# Fitting a nanobody to a CAP domain

A tryptophan sits on a strand of our target, a CAP domain-containing protein, offering a broad ring to any side chain that can reach it. Around it lie further strand residues, loops and helices bearing charged groups. What should a nanobody bring to such a surface?

Target sequence: MWSCKLEAAAESHSQDMAANDYFSHTGPNGAGIEQRVDNQDYVWQAVGENIAAGHTSVSAMVGGWLESPGHCRHIMNDTFTEMGMAKAEDSESRYSTYWTQTLGNPR

Starting nanobody: EVQLVESGGGLVQAGGSLRLSCAASGRHFSPTSVGWFRQAPGKERTFVARISRTTNYEYYADSVKGRFTISRDNAKNTVYLQMNSLKPEDTAIYYCAALERIDPGHYERYWGQGTQVTVSS

Co-folded model of the target and the binder:
């Protein structure tokens, strides 16, 4: 099920990675997925995150996640019942495109 | 099994102060962060504050910045929420929550039972 709150958390992270030219679950100020999701007032018992960079199509990006055991494990984990996803672009950044999928089990 | 026990709630006049405590006990549990949420009557539970165990970074909701301070005492395995300049809208059940990192992209949260804070005008 799609969640607008999880989508907003994903968008925040993709935009931050693009704007500040980094690729990590943790932002430059130490903020992680939990802060981004809490900032959207999404109340949760579990959250997950997959990130990707450099892809120009959704199908290629998702394919990469499914071939990666860690990312695939998050996607296939039936604990997560909701998700959101967002892309950001910055042609001046190293990878140009940044993708975040945020997964959640609401409280 | 992790147990989180909140204490320090009560009735206080507007402008007053309270200090909440959250003690973790029971077993091998090394949470990435511990924090506070609150739920006002008829409302959803919302984030208040949290502190990272390893970096001491403090995070606050905008509605409490400047009035609330989160801190910890590692020797007692306890996290505190100092609440100053309390307003009637701060009235809520306050829940302690601990964060466990399963892997870099997967986090789980454990919740306490809650403690009531009532701020009278």
């Amino acid at each position: 099920m799609w969640s607008c709150k999880l989508e907003a958390a994903a968008e925040s992270h993709s935009q931050d990675m693009a704007a500040n030219d980094y690729f990590s679950h943790t932002g430059p100020n130490g903020a992680g997925i939990e802060q981004r999701v809490d900032n959207q007032d999404y109340v949760w018992q579990a959250v997950g995150e997959n990130i990707a960079a450099g892809h120009t199509s959704v199908s290629a990006m998702v394919g990469g996640w499914l071939e990666s055991p860690g990312h695939c494990r998050h996607i296939m984990n039936d604990t997560f019942t909701e998700m959101g996803m967002a892309k950001a672009e910055d042609s001046e950044s190293r990878y140009s495109t940044y993708w975040t999928q945020t997964l959640g089990n609401p409280r | 099994e992790v147990q989180l026990v909140e204490s320090g709630g009560g009735l206080v006049q507007a402008g007053g102060s309270l200090r909440l405590s959250c003690a973790a006990s029971g077993r091998h549990f090394s949470p990435t962060s511990v924090g506070w949420f609150r739920q006002a009557p008829g409302k959803e539970r919302t984030f208040v504050a949290r502190i990272s165990r390893t970096t001491n970074y403090e995070y606050y909701a905008d509605s409490v910045k400047g009035r609330f301070t989160i801190s910890r005492d590692n020797a007692k395995n306890t996290v505190y929420l100092q609440m100053n300049s309390l307003k009637p809208e701060d009235t809520a059940i306050y829940y302690c929550a601990a964060l466990e990192r399963i892997d870099p992209g997967h986090y789980e949260r454990y919740w306490g039972q809650g403690t009531q804070v009532t701020v009278s005008s």

All structures and outcomes here are computed: they describe the predicted quality of an interface, and no experiment supports them. Numbering runs sequentially along each chain and follows no antibody scheme.

At the start, the binder's CDR3 loop makes backbone hydrogen bonds with target Q45, V47 and E49, while CDR2 meets the helix carrying target E34 and Q35. Each step makes one or two replacements in the current lead, the best design so far, and is judged against it.

## CDR3 near the target's histidines

Q: Binder H106 rests against target F80. What happens with H106V?

A: The variant underperforms in silico by a wide margin, and no reliable pose emerges. The contacts do not explain so large a drop. The starting design remains the current lead.

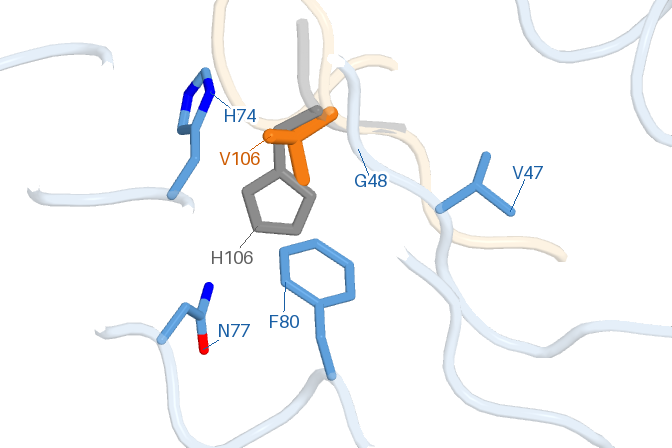
H106V near target G48, H74 and F80, with the old side chain gray, the new one orange and target residues blue. Here and below, any dashes link polar atoms that lie close in one sampled model; only those that persist from model to model count as bonds in the text.

Q: Binder P104 only grazes target H25. Does P104S matter?

A: It ties with the current lead and is not kept. Serine brushes H25 just as lightly, suggesting that proline's rigid ring is dispensable here.

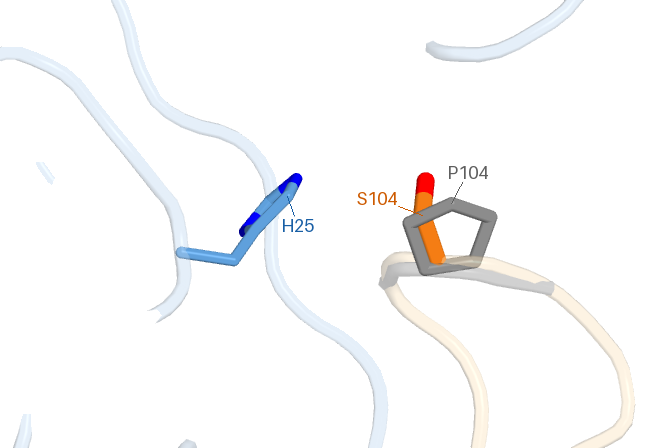
P104S beside target H25.

Q: Binder E108 lies against target A46, and P104 skims target H25. What of P104E together with E108Q?

A: The pair comes out about level, so neither is carried forward. Binder E104 leans on H25 and forms a backbone hydrogen bond to target H74, while Q108 hydrogen-bonds to the backbone of target Q45. New contacts need not make a better design.

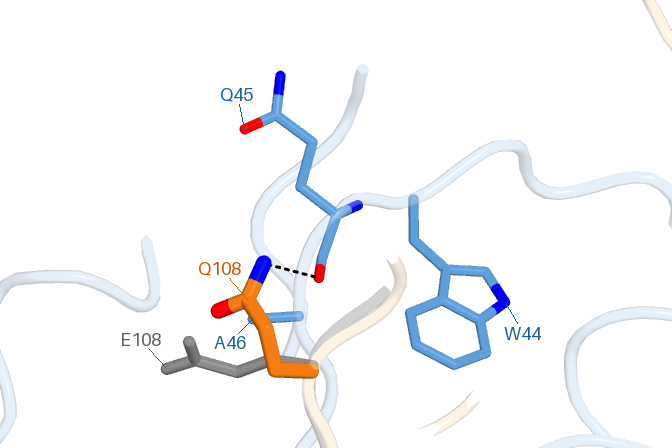
E108Q beside target W44, Q45 and A46.

Q: Binder D103 hydrogen-bonds to target H74. How does D103S fare?

A: It underperforms heavily in silico and is dropped, with no dependable placement on the target. Serine is shorter and uncharged, so a likely reading is that this spot, near target R73 and H74, favors a carboxylate.

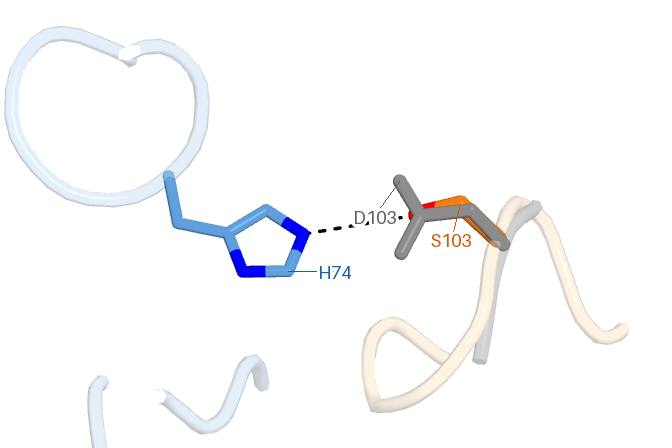
D103S beside target H74.

## Along the target's strand

Q: Binder R109 forms a salt bridge with target D38, lies against target W44 and pairs its backbone with target Q45. What does R109W do?

A: This replacement underperforms in silico and is set aside. There is no trustworthy pose to inspect, but a wide, rigid ring may fit poorly where a flexible chain runs alongside W44.

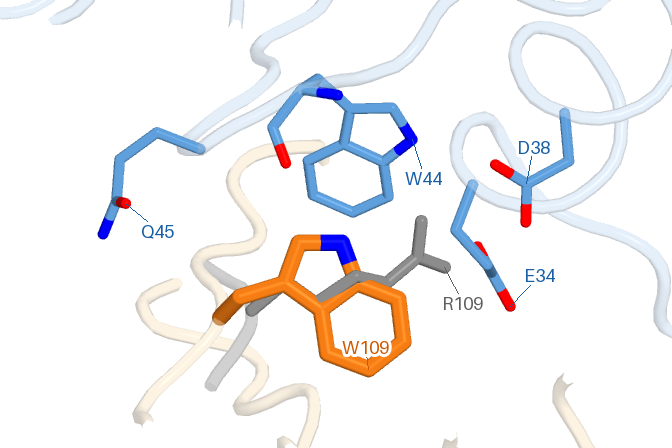
R109W among target E34, D38, W44 and Q45.

Q: Take the same arginine, with its links to target D38, W44 and Q45. What about R109Y?

A: Tyrosine also underperforms in silico, leaving the pose uncertain and the current lead unchanged. Aromatic bulk is again a plausible cause.

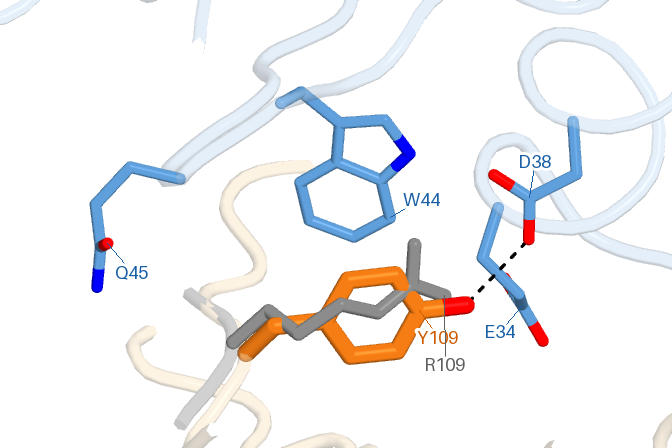
R109Y among target E34, D38, W44 and Q45.

Q: Binder E108 touches the small, nonpolar target A46. How does E108F turn out?

A: It underperforms severely in silico and is discarded. The complex cannot be modelled with confidence. Since glutamine is tolerated here alongside P104E, the trouble is more likely the large hydrophobic ring than the lost charge.

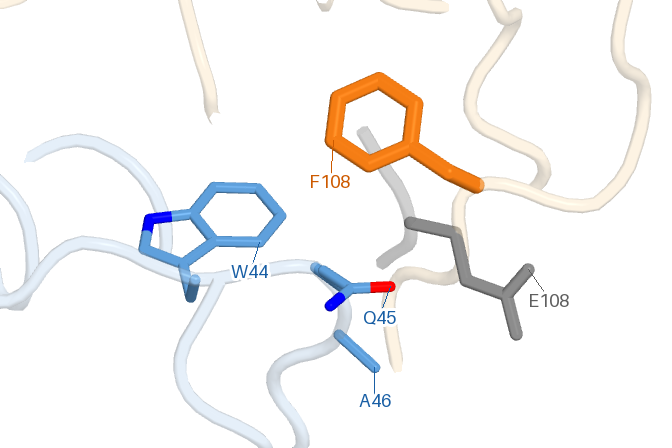
E108F beside target W44, Q45 and A46.

Q: Binder G105 shares a backbone hydrogen bond with target E49. What follows from G105L?

A: In silico, the variant underperforms by a long way, with no convincing pose, so glycine stays. Leucine may disturb this version of the loop, though one replacement cannot show that every side chain would.

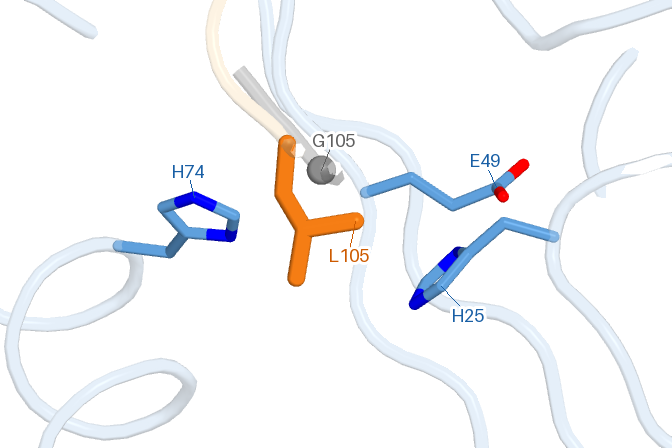
G105L near target H25, E49 and H74.

## CDR3 between strand and helices

Q: Binder L99 contacts target E34 and W44, and binder H106 contacts target F80. What if L99A and H106V come together?

A: The pair outperforms in silico and becomes the current lead. A99 still touches E34 and W44, while V106 settles against target H74. Binder framework residues T46 and F47 gain contacts with target D41, and binder E108 leaves target A46.

Because H106V alone does so poorly, L99A evidently changes how valine is received, perhaps by letting the nanobody seat itself differently. L99A is untested alone, so we cannot say whether valine contributes to the gain.

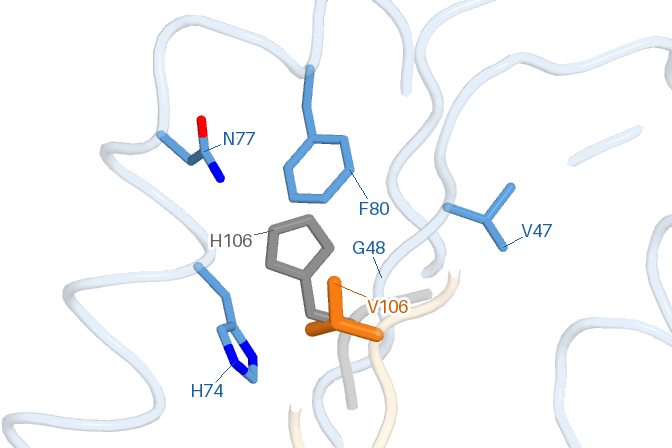
H106V near target V47, G48, H74 and F80.

Q: Binder V106 now sits against target H74. Where does V106F take us?

A: It roughly matches the current lead, and valine is retained. Phenylalanine reaches target F80, but binder A99 loses target E34 and binder D103 loses a salt bridge with target R73. The changes may cancel out.

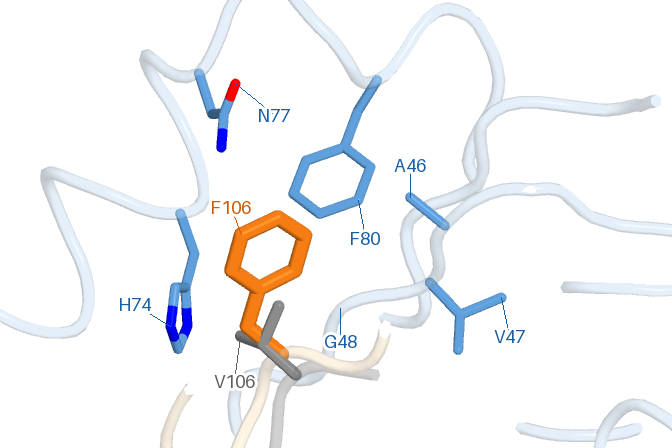
V106F near target G48, H74 and F80.

Q: In this lead, binder R109 bridges to target D38 and contacts target W44 and Q45. How does R109Y do here?

A: It underperforms in silico and is not adopted. Tyrosine keeps the W44 contact and the backbone pairing, with a hydrogen bond to D38 in place of the salt bridge. CDR2 contacts rearrange and binder A99 comes off W44, consistent with a ring that crowds its neighbors.

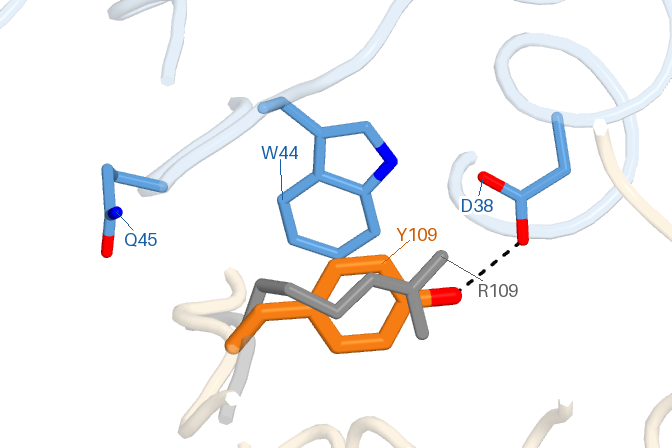
R109Y beside target D38, W44 and Q45.

Q: Binder Y107 nestles against target I33, E34 and W44 and pairs its backbone with target V47, while R109 engages target D38, W44 and Q45. What do Y107G and R109Y do together?

A: They underperform greatly in silico, yield no credible pose and are both dropped. The fall exceeds that of R109Y alone, which points to Y107G. Glycine probably both removes packing and loosens the paired backbone.

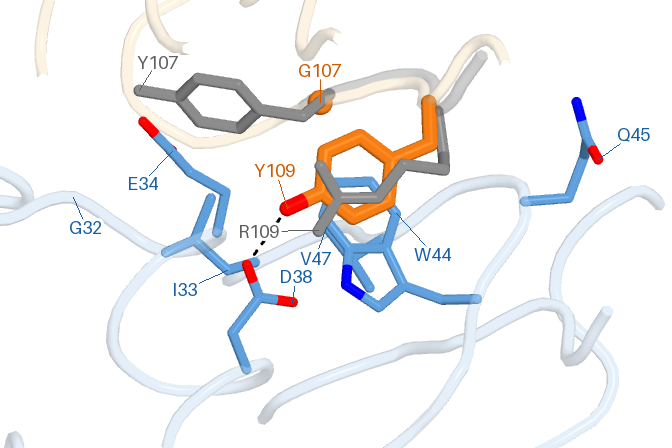
Y107G and R109Y near target I33, E34, D38, W44 and V47.

## The CDR1 loop

Q: Binder P31 has no lasting contact with the target. What comes of P31L?

A: It outperforms in silico and joins L99A and H106V in the current lead. Leucine makes no stable target contact either, and binder Y59 loses a hydrogen bond to target Q35. The contacts leave the gain unexplained, though a change in CDR1 shape is possible.

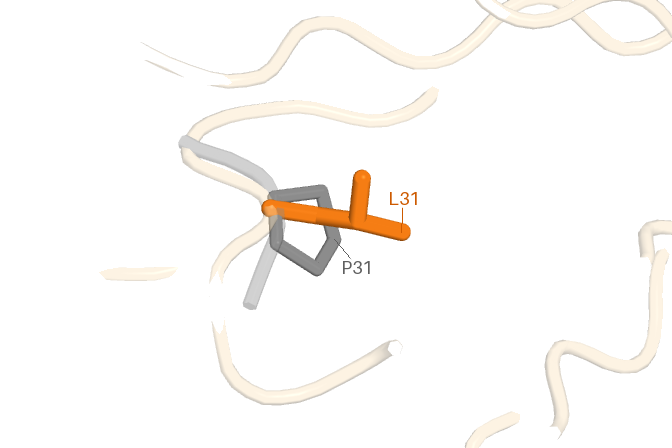
P31L, with no target residue close enough to be drawn.

## CDR3 from target R73 to target D38

Q: Binder D103 forms a salt bridge with target R73. What is the effect of D103E?

A: The two designs finish about even, and aspartate stays. Glutamate holds the bridge and adds a hydrogen bond to target H74, while binder Y57 loses one to target N29. Charge seems to matter more here than length.

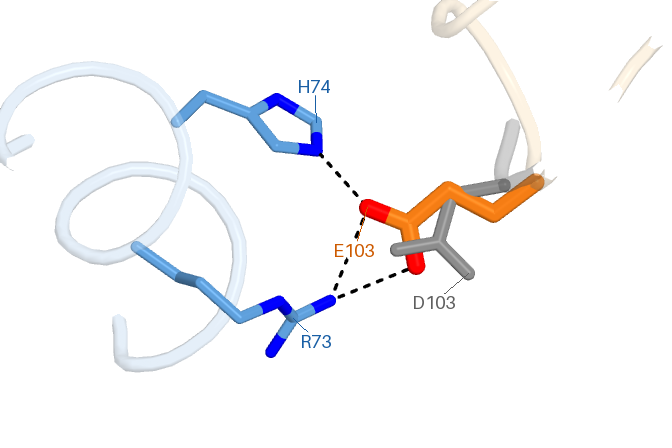
D103E beside target R73 and H74.

Q: Binder R109 still has its salt bridge to target D38 and its contacts with target W44 and Q45. How does R109Q compare?

A: Glutamine outperforms arginine in silico and enters the current lead. It keeps the W44 packing and Q45 pairing, and adds a hydrogen bond to the W44 backbone. Elsewhere, binder S33 bonds to target E34, binder F37 shifts from target D38 to V43, and CDR2 contacts reshuffle.

A salt bridge from this position is therefore dispensable. A slim, polar chain probably suits the space beside W44 better than either ring does.

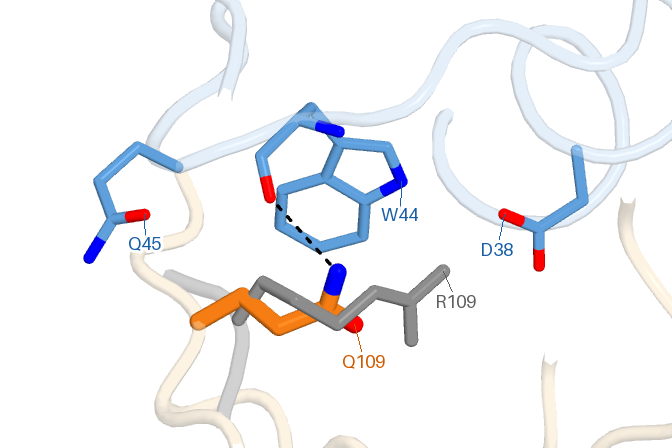
R109Q beside target D38, W44 and Q45.

Q: Binder P104 lightly brushes target H25 and H74, and Y107 presses on target I33, E34 and W44. What about P104S with Y107M?

A: The result is a draw, and neither is kept. S104 makes a backbone hydrogen bond to H74. M107 lies against target W44 and V47 and preserves the backbone pairing, although binder S33 and V106 lose contacts. Methionine appears able to stand in for the ring, at least in this pair.

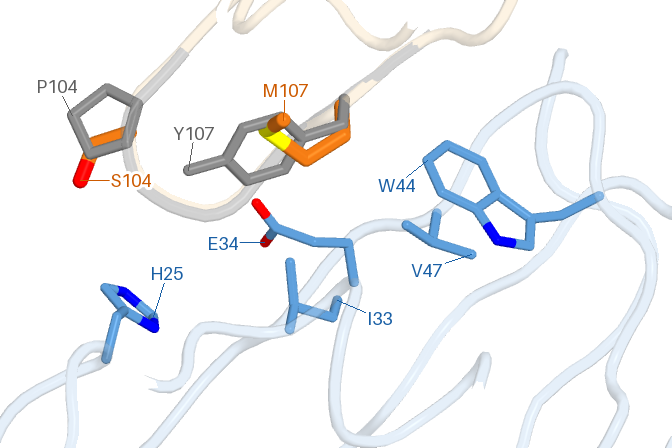
Y107M and P104S near target H25, I33, W44 and V47.

Q: Binder D103 now engages both target R73 and H74. What does D103E do in this setting?

A: It performs on a par with the current lead, which stands. Glutamate makes the same salt bridge and hydrogen bond, while binder V106 slips off target G48. Either acid seems to serve.

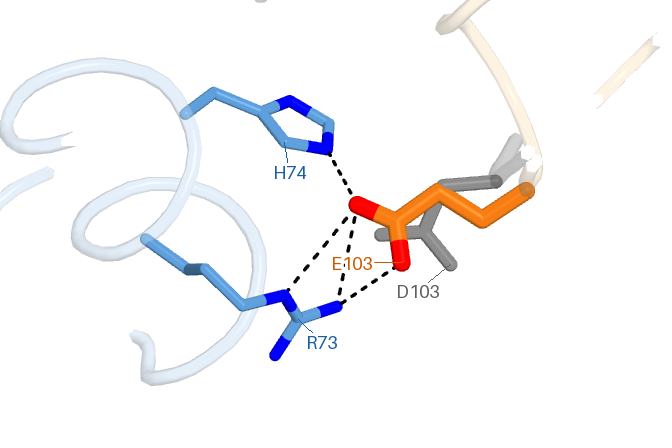
D103E with target R73 and H74.

Q: Binder G105 still pairs its backbone with target E49. How does G105W fare?

A: There is little change in silico, and glycine is retained. Tryptophan preserves the pairing and rests on target H25, while binder V106 trades target G48 for F80. Size alone thus cannot explain the G105L result. The ring's contact may compensate for its bulk, or the intervening replacements may make the loop more tolerant.

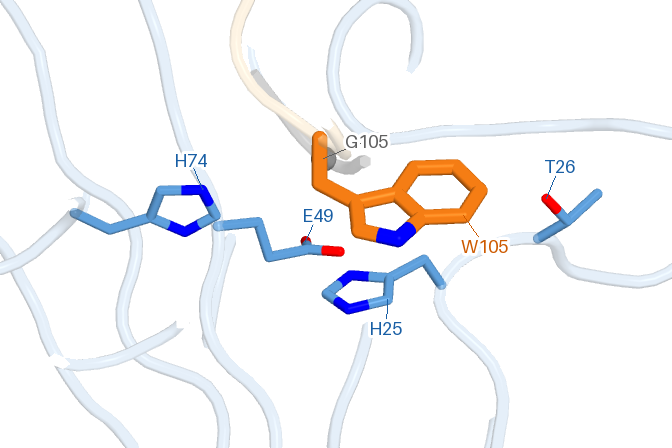
G105W near target H25, T26, E49 and H74.

## The whole interface

The best design carries P31L, L99A, H106V and R109Q. It outperforms the starting nanobody in silico by a large margin, and its interface is predicted with confidence.

Final sequence: EVQLVESGGGLVQAGGSLRLSCAASGRHFSLTSVGWFRQAPGKERTFVARISRTTNYEYYADSVKGRFTISRDNAKNTVYLQMNSLKPEDTAIYYCAAAERIDPGVYEQYWGQGTQVTVSS

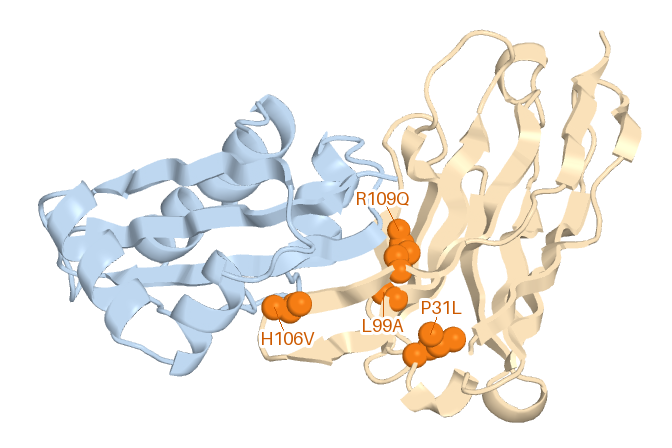
The final complex, with the target pale blue, the binder pale orange and the side chains that differ from the start as orange spheres.

What does this target want? The predictions favor a CDR3 whose backbone at binder positions 105, 107 and 109 pairs with target E49, V47 and Q45. Around target W44, they favor a substantial hydrophobic side chain at binder 107 and a slender polar one at 109, with glutamine the best tried. At binder 103, they favor an acid facing target R73 and H74.

Alanine at binder 99 works together with valine or phenylalanine at 106, and leucine at 31 helps without steady contact. Binder 104 is permissive. In the final model, binder R50 bridges to target D38, binder Y57 and Y59 cover target Q35, and binder F37, R45 and W111 gather on target V43, though no step tests these positions.

The predictions argue against aromatic rings at binder 108 and 109, glycine at 107 and serine at 103. In the starting loop, they also disfavor leucine at 105 and valine at 106, so judge each replacement together with its neighbors.